# Minibinder designs against Otolin-1

The target is Otolin-1 from Clupeocephala.

Target sequence: HGPGALVLCLLPLQEPGVPGPAGPRGLPGIVGPPGAIGPKGVTGDIGPPGVQGKDGAKGDQGLEGQCHCTDGKDGIDGHQGPQGPKGDHGQAGPQGVKGLAGEKGDQGEIGIVGLPGPCSPAIQSSFSASLTQVFPSPNMPVPFSRVINNQQSHFNPAQGVYTAPINGTYVFSYHLVVSTKVLRVGLFHNYNPVVKTTEPNELGIASQQVVLHLDSGDRVWLQVKDVTSNGLYGDAEKSSTFSGFLLYPDSCDVPFSRDFNPPGYGNDDNQSYSWGTIEGPFGEMVESTPTPSP

Starting binder sequence: MMELIKELREIFEKHKDELSKKSQSFTSKGLNYLENMIKAYESGKASKKELKIALEILLEHLETKKKKNPDLPAYQKMIDIVQKMLEKLQ

Predicted complex (target, then binder):
């Protein structure tokens, strides 16, 4: 029984008697508090000075000299008076008003939804697949094309490659029938072999289980060493299988990107752990004789 | 195909200092696998289908890295070359 938001994408549960549900999902977090009120605006600038006063009026012309003489020459009119002084400058304008207070900050975001109960995440990742092509090529990941289970389709059966959907701890197992030739097989994490198994040419089982921490997008696959040690077999009565599942996520949030890698995982010494020299279709040099079986 | 893989290697080497050390290691090893796969294909030791799968796996690796590192143009440049290789293989 999934969340209603996924109804269009989920197949309904069809079968009676399913195991009891995982613990209930945690409650959503509370809404965050509103943001703080913004700062008050700055005070406006002082206004500009007033305009200068107008120049003073020019002075009046001097009075004409008065004369009562009968034959005298009239006096010359007085000179025009000097122009008056220019007026004073106007006073500066008043300082501008202080700016308005800043707006209140936005309300805080709603808190995140609580995580599901103990290890009941929305991401479910598991696969089991069996071999269909025997004696696989050493040049590519071994395909396990017959799907037994591939929950949420994180395993690509045509390629034989599992892609981790989230950061977490995963379990991988393989149980491989060995026939005709020695089997030398490795489990690879992003092109790095992390586990190797060598089994002699007997009707036996090469078997390993490994627990790995993976980051989202990491890839895991099986690959045989070379054509002389690709004794990987299977038929209707003897299945060779590759399986894996998410044991627990780093957190129950999905999709949640967590970049933290645990100490000691993803060793950064750059030392390559690879198969020995191989001269196969990949052009790597291949040892002329297989390592003797124990 | 060898010309394109050389171009792809050159792009990786030009930009590798922009990648984290983990990404440098994974991508370098992926390029080594592809180079070997191309040599095997051209010598007749590997099928066209096997080379296509190797290219698709590397493409998916690069696209995953691009999504996690959208600021780095190196991954898109490498994706473009791998897509050219896939087109040429068709």
């Amino acid at each position: 029984h999934g969340p209603g938001a996924l109804v269009l994408c989920l197949l309904p549960l069809q079968e009676p008697g399913v195991p009891g549900p995982a613990g209930p999902r945690g409650l959503p977090g509370i809404v965050g508090p509103p943001g703080a009120i913004g700062p008050k605006g700055v005070t406006g600038d002082i206004g500009p000075p007033g305009v200068q006063g107008k120049d003073g009026a020019k002075g009046d012309q001097g009075l004409e000299g008065q004369c009562h003489c009968t034959d005298g020459k009239d006096g010359i009119d007085g000179h025009q008076g000097p122009q008056g002084p220019k007026g004073d400058h106007g006073q500066a304008g008043p300082q501008g008003v202080k700016g308005l207070a800043g707006e209140k900050g936005d309300q805080g975001e709603i808190g995140i939804v609580g995580l599901p109960g103990p290890c009941s995440p929305a991401i479910q990742s598991s696969f089991s697949a069996s071999l269909t092509q025997v004696f696989p090529s050493p040049n590519m990941p071994v395909p396990f094309s017959r799907v037994i289970n591939n929950q949420q389709s994180h395993f690509n059966p045509a390629q034989g490659v599992y892609t981790a959907p989230i950061n977490g701890t995963y379990v991988f197992s393989y149980h491989l029938v060995v026939s005709t030739k020695v089997l030398r097989v490795g489990l690879f994490h992003n092109y790095n072999p992390v586990v190797k198994t060598t089994e002699p040419n007997e009707l036996g089982i090469a078997s390993q289980q490994v627990v790995l921490h993976l980051d989202s997008g990491d890839r895991v696959w099986l690959q045989v060493k070379d054509v002389t040690s690709n004794g990987l077999y299977g038929d209707a009565e003897k299945s060779s299988t590759f399986s894996g599942f998410l044991l627990y996520p780093d957190s129950c949030d999905v999709p949640f990107s967590r970049d933290f890698n645990p100490p000691g995982y993803g060793n950064d010494d750059n030392q390559s752990y690879s198969w020995g020299t191989i001269e196969g279709p990949f052009g790597e040099m291949v040892e002329s004789t297989p390592t003797p079986s124990p | 195909m060898m010309e394109l893989i050389k171009e792809l290697r050159e792009i990786f080497e030009k930009h590798k200092d922009e990648l984290s050390k983990k990404s440098q290691s994974f991508t370098s090893k992926g390029l080594n696998y592809l180079e070997n796969m191309i040599k095997a294909y051209e010598s007749g030791k590997a099928s066209k289908k096997e080379l296509k799968i190797a290219l698709e796996i590397l493409l998916e690796h690069l696209e995953t890295k691009k999504k996690k590192n959208p600021d780095l143009p190196a991954y898109q440049k490498m994706i473009d070359i791998v897509q050219k290789m896939l087109e040429k293989l068709q």

All structures here, and every gain, loss or lack of change, are computed estimates rather than measurements.

## 1. Ala40

The binder's Ala40, on helix 2, has no steady contact with the target. What does aspartate in its place do?

Prediction: The design ranks far worse than the start, and no reliable binding pose emerges. Contacts do not explain this, though aspartate may be costly as a charged residue and a poor helix former.

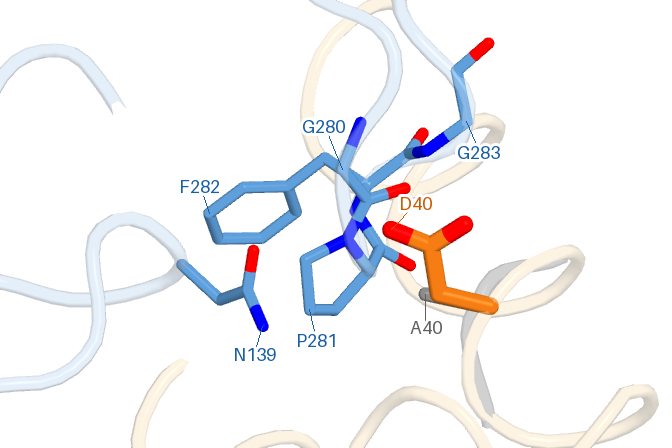
Aspartate in place of Ala40, with the old side chain gray, the new one orange, and target residues, including Asn139 and Phe282, blue. In every panel, a dashed line is a polar contact in that particular model; the text counts only contacts that most of the models share.

## 2. Lys22 and Phe26

On helix 2, Lys22 forms a salt bridge with target Asp215, and Phe26 rests against target Asn190. What about leucine in place of Lys22 and histidine in place of Phe26?

Prediction: A far weaker binder is expected, with no dependable placement on the target. Leucine cannot form the salt bridge, but either mutation could be responsible.

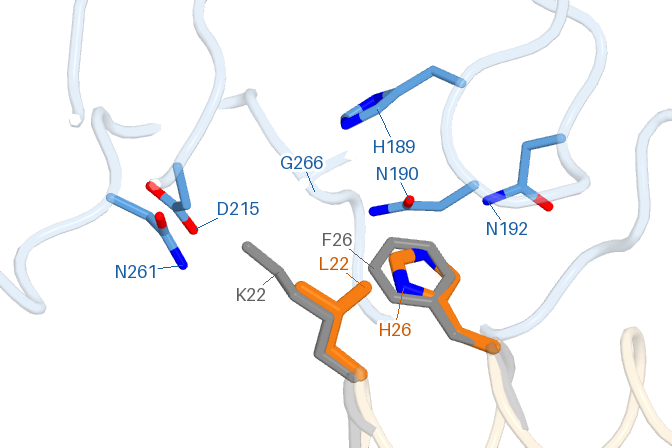
Leucine in place of Lys22 and histidine in place of Phe26, with target Asn190 and Asp215.

## 3. Glu50 and Ile53

On helix 3, Glu50 and Ile53 both touch target Met140, and Glu50 hydrogen-bonds to target Ser137. How do leucine in place of Glu50 and serine in place of Ile53 fare?

Prediction: They rank far worse, leaving the pose uncertain. Losing both a hydrogen bond and nonpolar cover for the methionine is a plausible cause.

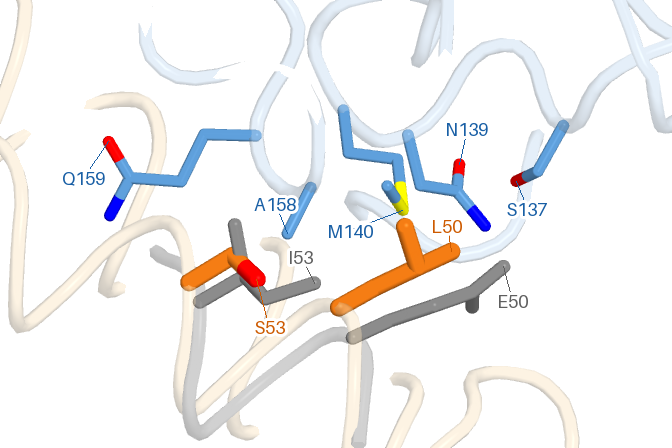
Leucine in place of Glu50 and serine in place of Ile53, with target Ser137 and Met140.

## 4. Tyr33 and Lys67

Tyr33, on helix 2, lies against target Tyr191 and Phe282, while Lys67, on helix 3, has no steady partner. What follows from asparagine in place of Tyr33 and arginine in place of Lys67?

Prediction: The pair is predicted to stabilize the complex greatly, making this the best design so far. Asn33 touches target Asn139 and Tyr191 and hydrogen-bonds to the target's Gln223 and Asn139 backbone. The pose shifts, bringing binder Met37 onto target Met140 and binder His61 onto target Tyr191. Arg67 makes no steady contact, so a better polar fit at 33 is a likely reason, although neither mutation is tested alone.

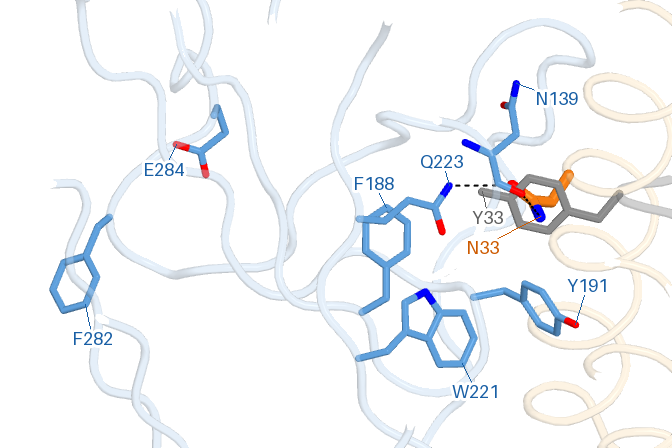
Asparagine in place of Tyr33, with target Asn139, Tyr191 and Gln223.

## 5. Lys22 and Lys68

Lys22 pairs with target Asp215, and Lys68, on helix 3, hydrogen-bonds to the backbone of target Ser216. What about isoleucine in place of Lys22 and histidine in place of Lys68?

Prediction: This ranks far worse than the best design so far and gives no trustworthy pose. The long, positive lysines may suit this acidic, polar loop better than their shorter replacements.

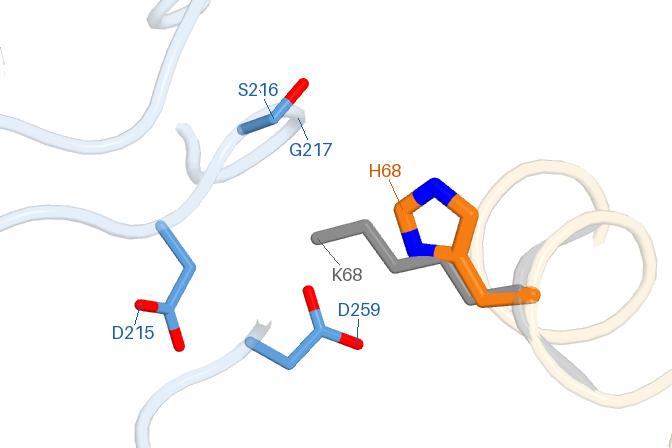
Histidine in place of Lys68, with target Asp215 and Ser216.

## 6. Lys29 and His61

Lys29, on helix 2, touches target Tyr191 and hydrogen-bonds to target Asn192. His61 meets the same tyrosine from helix 3. What do glutamine in place of Lys29 and valine in place of His61 do?

Prediction: They are predicted to destabilize the complex severely, and its geometry is unresolved. Valine, short and branched, may serve the helix and the tyrosine poorly, though glutamine could contribute too.

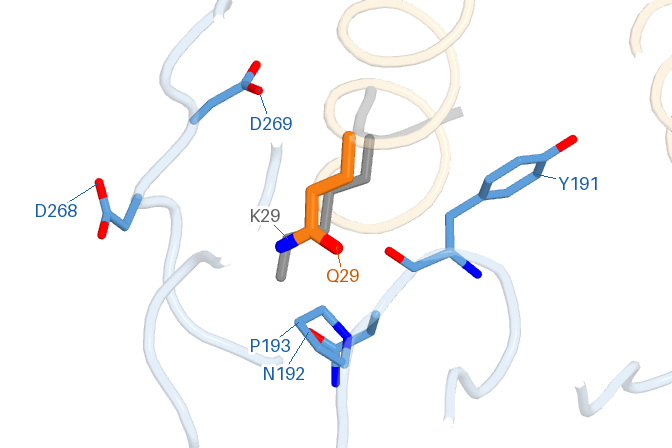
Glutamine in place of Lys29, with target Tyr191 and Asn192.

## 7. Asn36

Asn36, on helix 2, only grazes target Asn139. How does isoleucine in its place fare?

Prediction: The design ranks worse. Ile36 makes the same glancing contact, but the pose shifts: binder Asn33 loses target Tyr191 and Gln223, and binder Met37 loses target Met140. The cost seems to come from disturbing these neighbors.

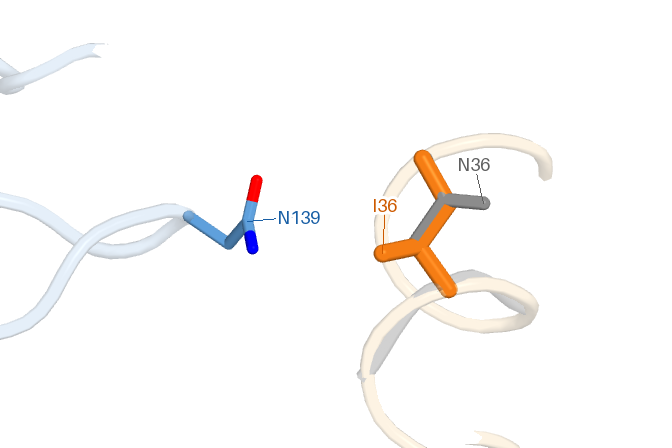
Isoleucine in place of Asn36, with target Asn139.

## 8. Asn36 and Glu60

Asn36 brushes target Asn139, and Glu60, on helix 3, forms a salt bridge with target Arg219. What about leucine in place of Asn36 and histidine in place of Glu60?

Prediction: Binding is expected to be far weaker, with no clear pose. A nonpolar residue at 36 may again be unfavorable, or a ring at 60 may fit poorly beside the arginine.

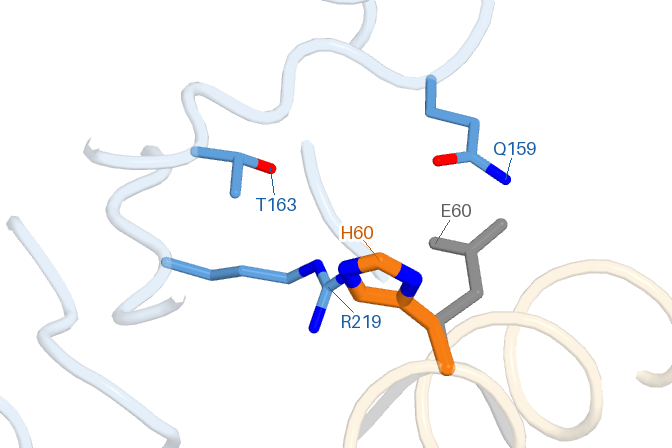
Histidine in place of Glu60, with target Gln159 and Arg219.

## 9. Lys39 and Glu60

Lys39, on helix 2, has no steady target contact, whereas Glu60 pairs with target Arg219. What happens with tyrosine in place of Lys39 and tryptophan in place of Glu60?

Prediction: The binder ranks far worse and cannot be placed reliably. Tryptophan's bulk may crowd the arginine, though the tyrosine's share is unknown.

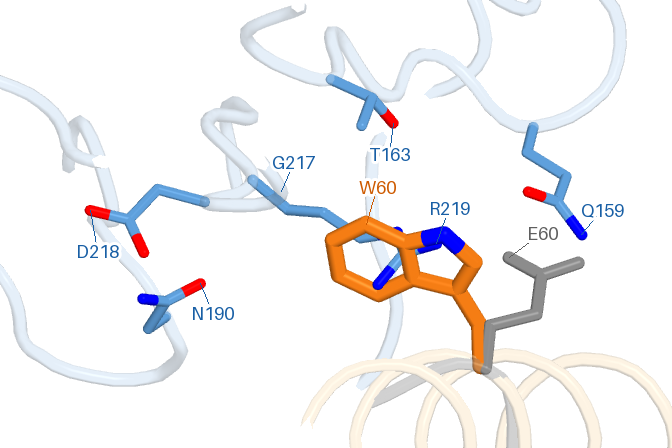
Tryptophan in place of Glu60, with target Gln159 and Arg219.

## 10. Lys22 and Glu35

Lys22 bridges to target Asp215, while Glu35, also on helix 2, lacks a steady partner. What do tyrosine in place of Lys22 and histidine in place of Glu35 bring?

Prediction: Strong destabilization is predicted, without a dependable pose. Every design replacing Lys22 has fared badly, suggesting that its charge matters, but each carries a second mutation.

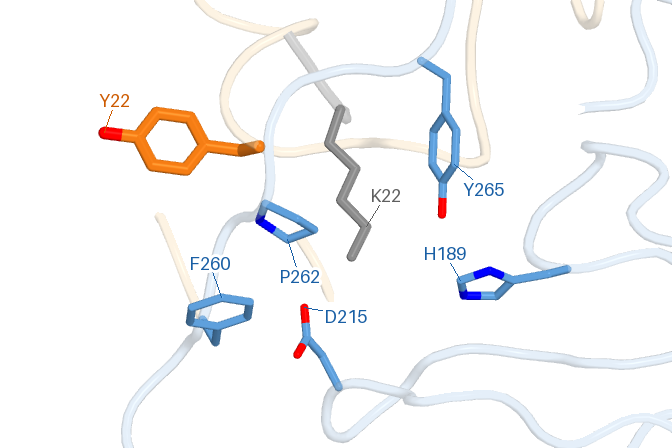
Tyrosine in place of Lys22, with target His189 and Asp215.

## 11. Lys29 and Asn33

Lys29 contacts target Tyr191 and Asn192, and Asn33 contacts target Asn139, Tyr191 and Gln223. What about asparagine in place of Lys29 and glutamine in place of Asn33?

Prediction: This ranks better and becomes the best design so far. Both positions keep their hydrogen bonds, and binder Ser25 gains one to target Asn192, although binder Lys22 loses its salt bridge in this model. The new side-chain lengths may together fit this polar surface more closely.

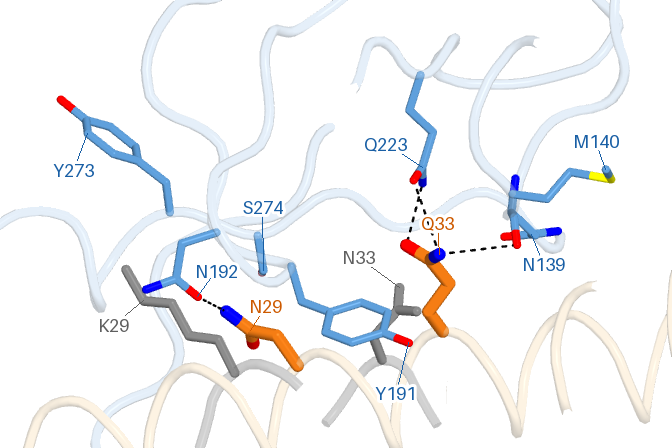
Asparagine in place of Lys29 and glutamine in place of Asn33, with target Tyr191, Asn192 and Gln223.

## 12. Phe26

Phe26 lies against the target loop bearing Asn190 and Asn192. What does glutamate in its place do?

Prediction: A stronger binder is expected, and the mutation is carried forward. Glu26 both touches target Asn190 and hydrogen-bonds to it, which phenylalanine's ring cannot do, probably explaining the gain. As the pose shifts, binder Glu60 and Thr64 gain hydrogen bonds to target Arg219, while binder Ile57 loses one.

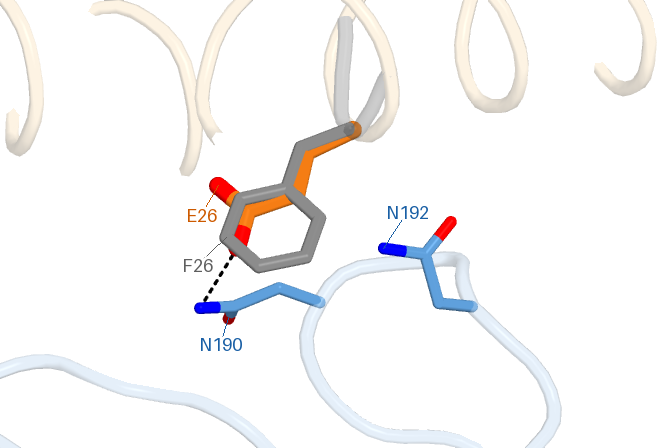
Glutamate in place of Phe26, with target Asn190 and Asn192.

## 13. Ser47

Ser47 sits in a binder loop without steady target contact. What about asparagine in its place?

Prediction: The design ranks about the same, so serine stays. The pose shifts, but Asn47 also finds no steady partner, which probably explains the neutral result.

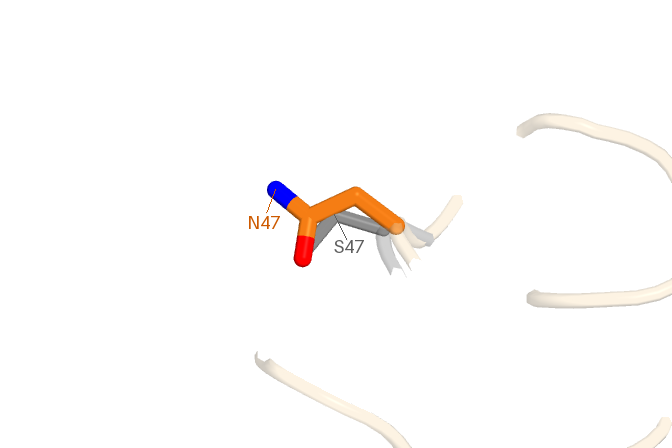
Asparagine in place of Ser47, with no target residue close enough to draw.

## 14. Glu60

Glu60 holds target Arg219 through a salt bridge and a backbone hydrogen bond. How does glutamine in its place fare?

Prediction: Predicted stability is essentially unchanged, and glutamate stays. Gln60 keeps the backbone bond but loses the salt bridge. Given the earlier designs with rings here, shape may matter more than charge.

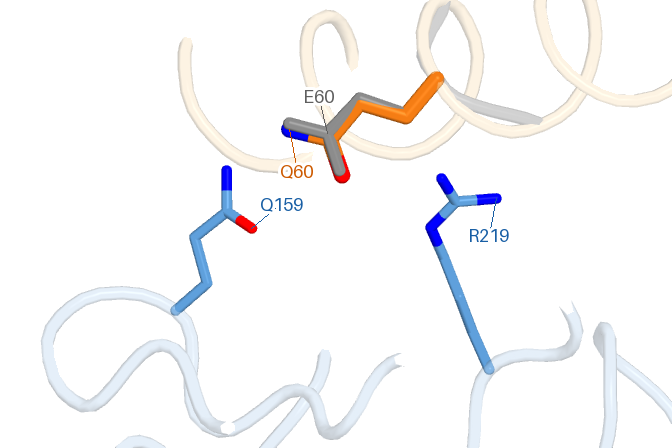
Glutamine in place of Glu60, with target Gln159 and Arg219.

## 15. Gln33 and Leu58

Gln33 touches target Tyr191 and hydrogen-bonds to target Gln223. Leu58, on helix 3, meets that tyrosine through packing and a backbone hydrogen bond. What about aspartate in place of Gln33 and isoleucine in place of Leu58?

Prediction: The ranking holds about level, and neither is kept. In a shifted pose, Asp33 still bonds to target Gln223 but leans on target Asn139, which gains a hydrogen bond from binder Asn36. Ile58 preserves leucine's contacts, so the main interactions appear to survive.

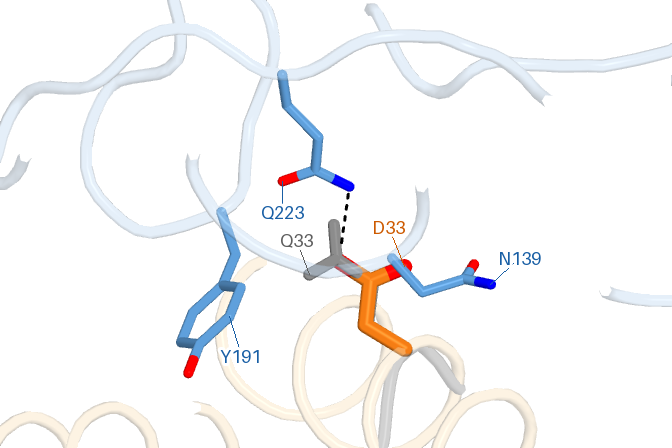
Aspartate in place of Gln33, with target Asn139, Tyr191 and Gln223.

## 16. Glu26 and Thr64

Glu26 hydrogen-bonds to target Asn190. Thr64, on helix 3, touches target Gly217 and hydrogen-bonds to target Arg219. What do methionine in place of Glu26 and tyrosine in place of Thr64 do?

Prediction: This is expected to be a weaker binder. Both positions keep their packing but lose those hydrogen bonds. Tyr64 bonds instead to the target's Asp218 and Ser216 backbone, the pose shifts, and binder Lys68 loses its bond to that backbone. The new bonds apparently do not repay the losses.

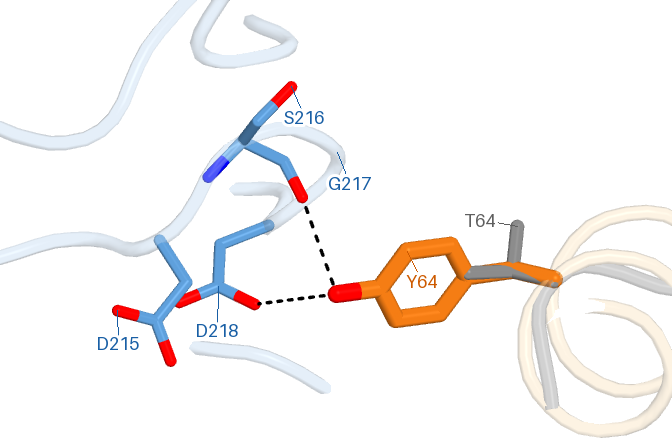
Tyrosine in place of Thr64, with target Ser216, Gly217 and Asp218.

## 17. His61

The binder's His61 rests against target Tyr191. What about phenylalanine in its place?

Prediction: It ranks about the same, and histidine stays. Phe61 touches target Asn190 as well as Tyr191, while the pose shifts and binder Thr64 loses its bond to target Arg219. Either flat ring seems able to partner the tyrosine.

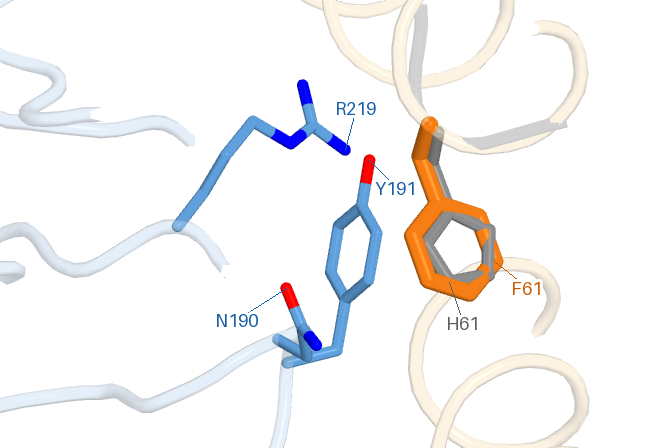
Phenylalanine in place of His61, with target Asn190, Tyr191 and Arg219.

## What does this target want from a binder?

Design 12 is the best overall, ranking far better than the start, with a confidently predicted interface. It differs from the start by Glu26, Asn29, Gln33 and Arg67.

Final binder sequence: MMELIKELREIFEKHKDELSKKSQSETSNGLNQLENMIKAYESGKASKKELKIALEILLEHLETKKRKNPDLPAYQKMIDIVQKMLEKLQ

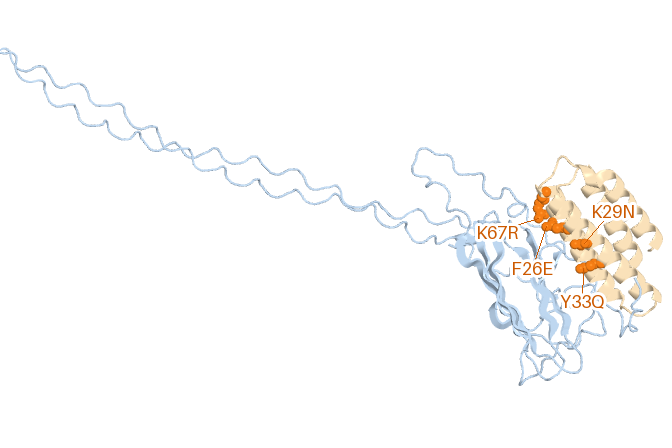
The final complex, with the target pale blue, the binder pale orange, and side chains that differ from the start as orange spheres.

On binder helix 2, the predictions favor hydrogen-bonding side chains: glutamate at 26 for target Asn190, serine at 25 and asparagine at 29 for target Asn192, and glutamine or a similar polar residue at 33 for target Gln223. Lys22, which pairs with target Asp215 again in the final model, appears worth keeping.

The favored design also covers target Met140 and Pro141 with the binder's nonpolar Met37, Ile53 and Ile57, and meets target Tyr191 with an aliphatic residue at 58 and a ring at 61. Polar residues complete helix 3: Glu50 for target Ser137, glutamate or glutamine at 60 and threonine at 64 for target Arg219, and Lys68 for target Ser216.

The predictions argue against aspartate at binder position 40 and isoleucine at 36. Less certainly, because the mutations come in pairs, they disfavor rings at 60 or 64, valine at 61, and replacing the binder's Lys22, Glu50, Ile53 or Lys68.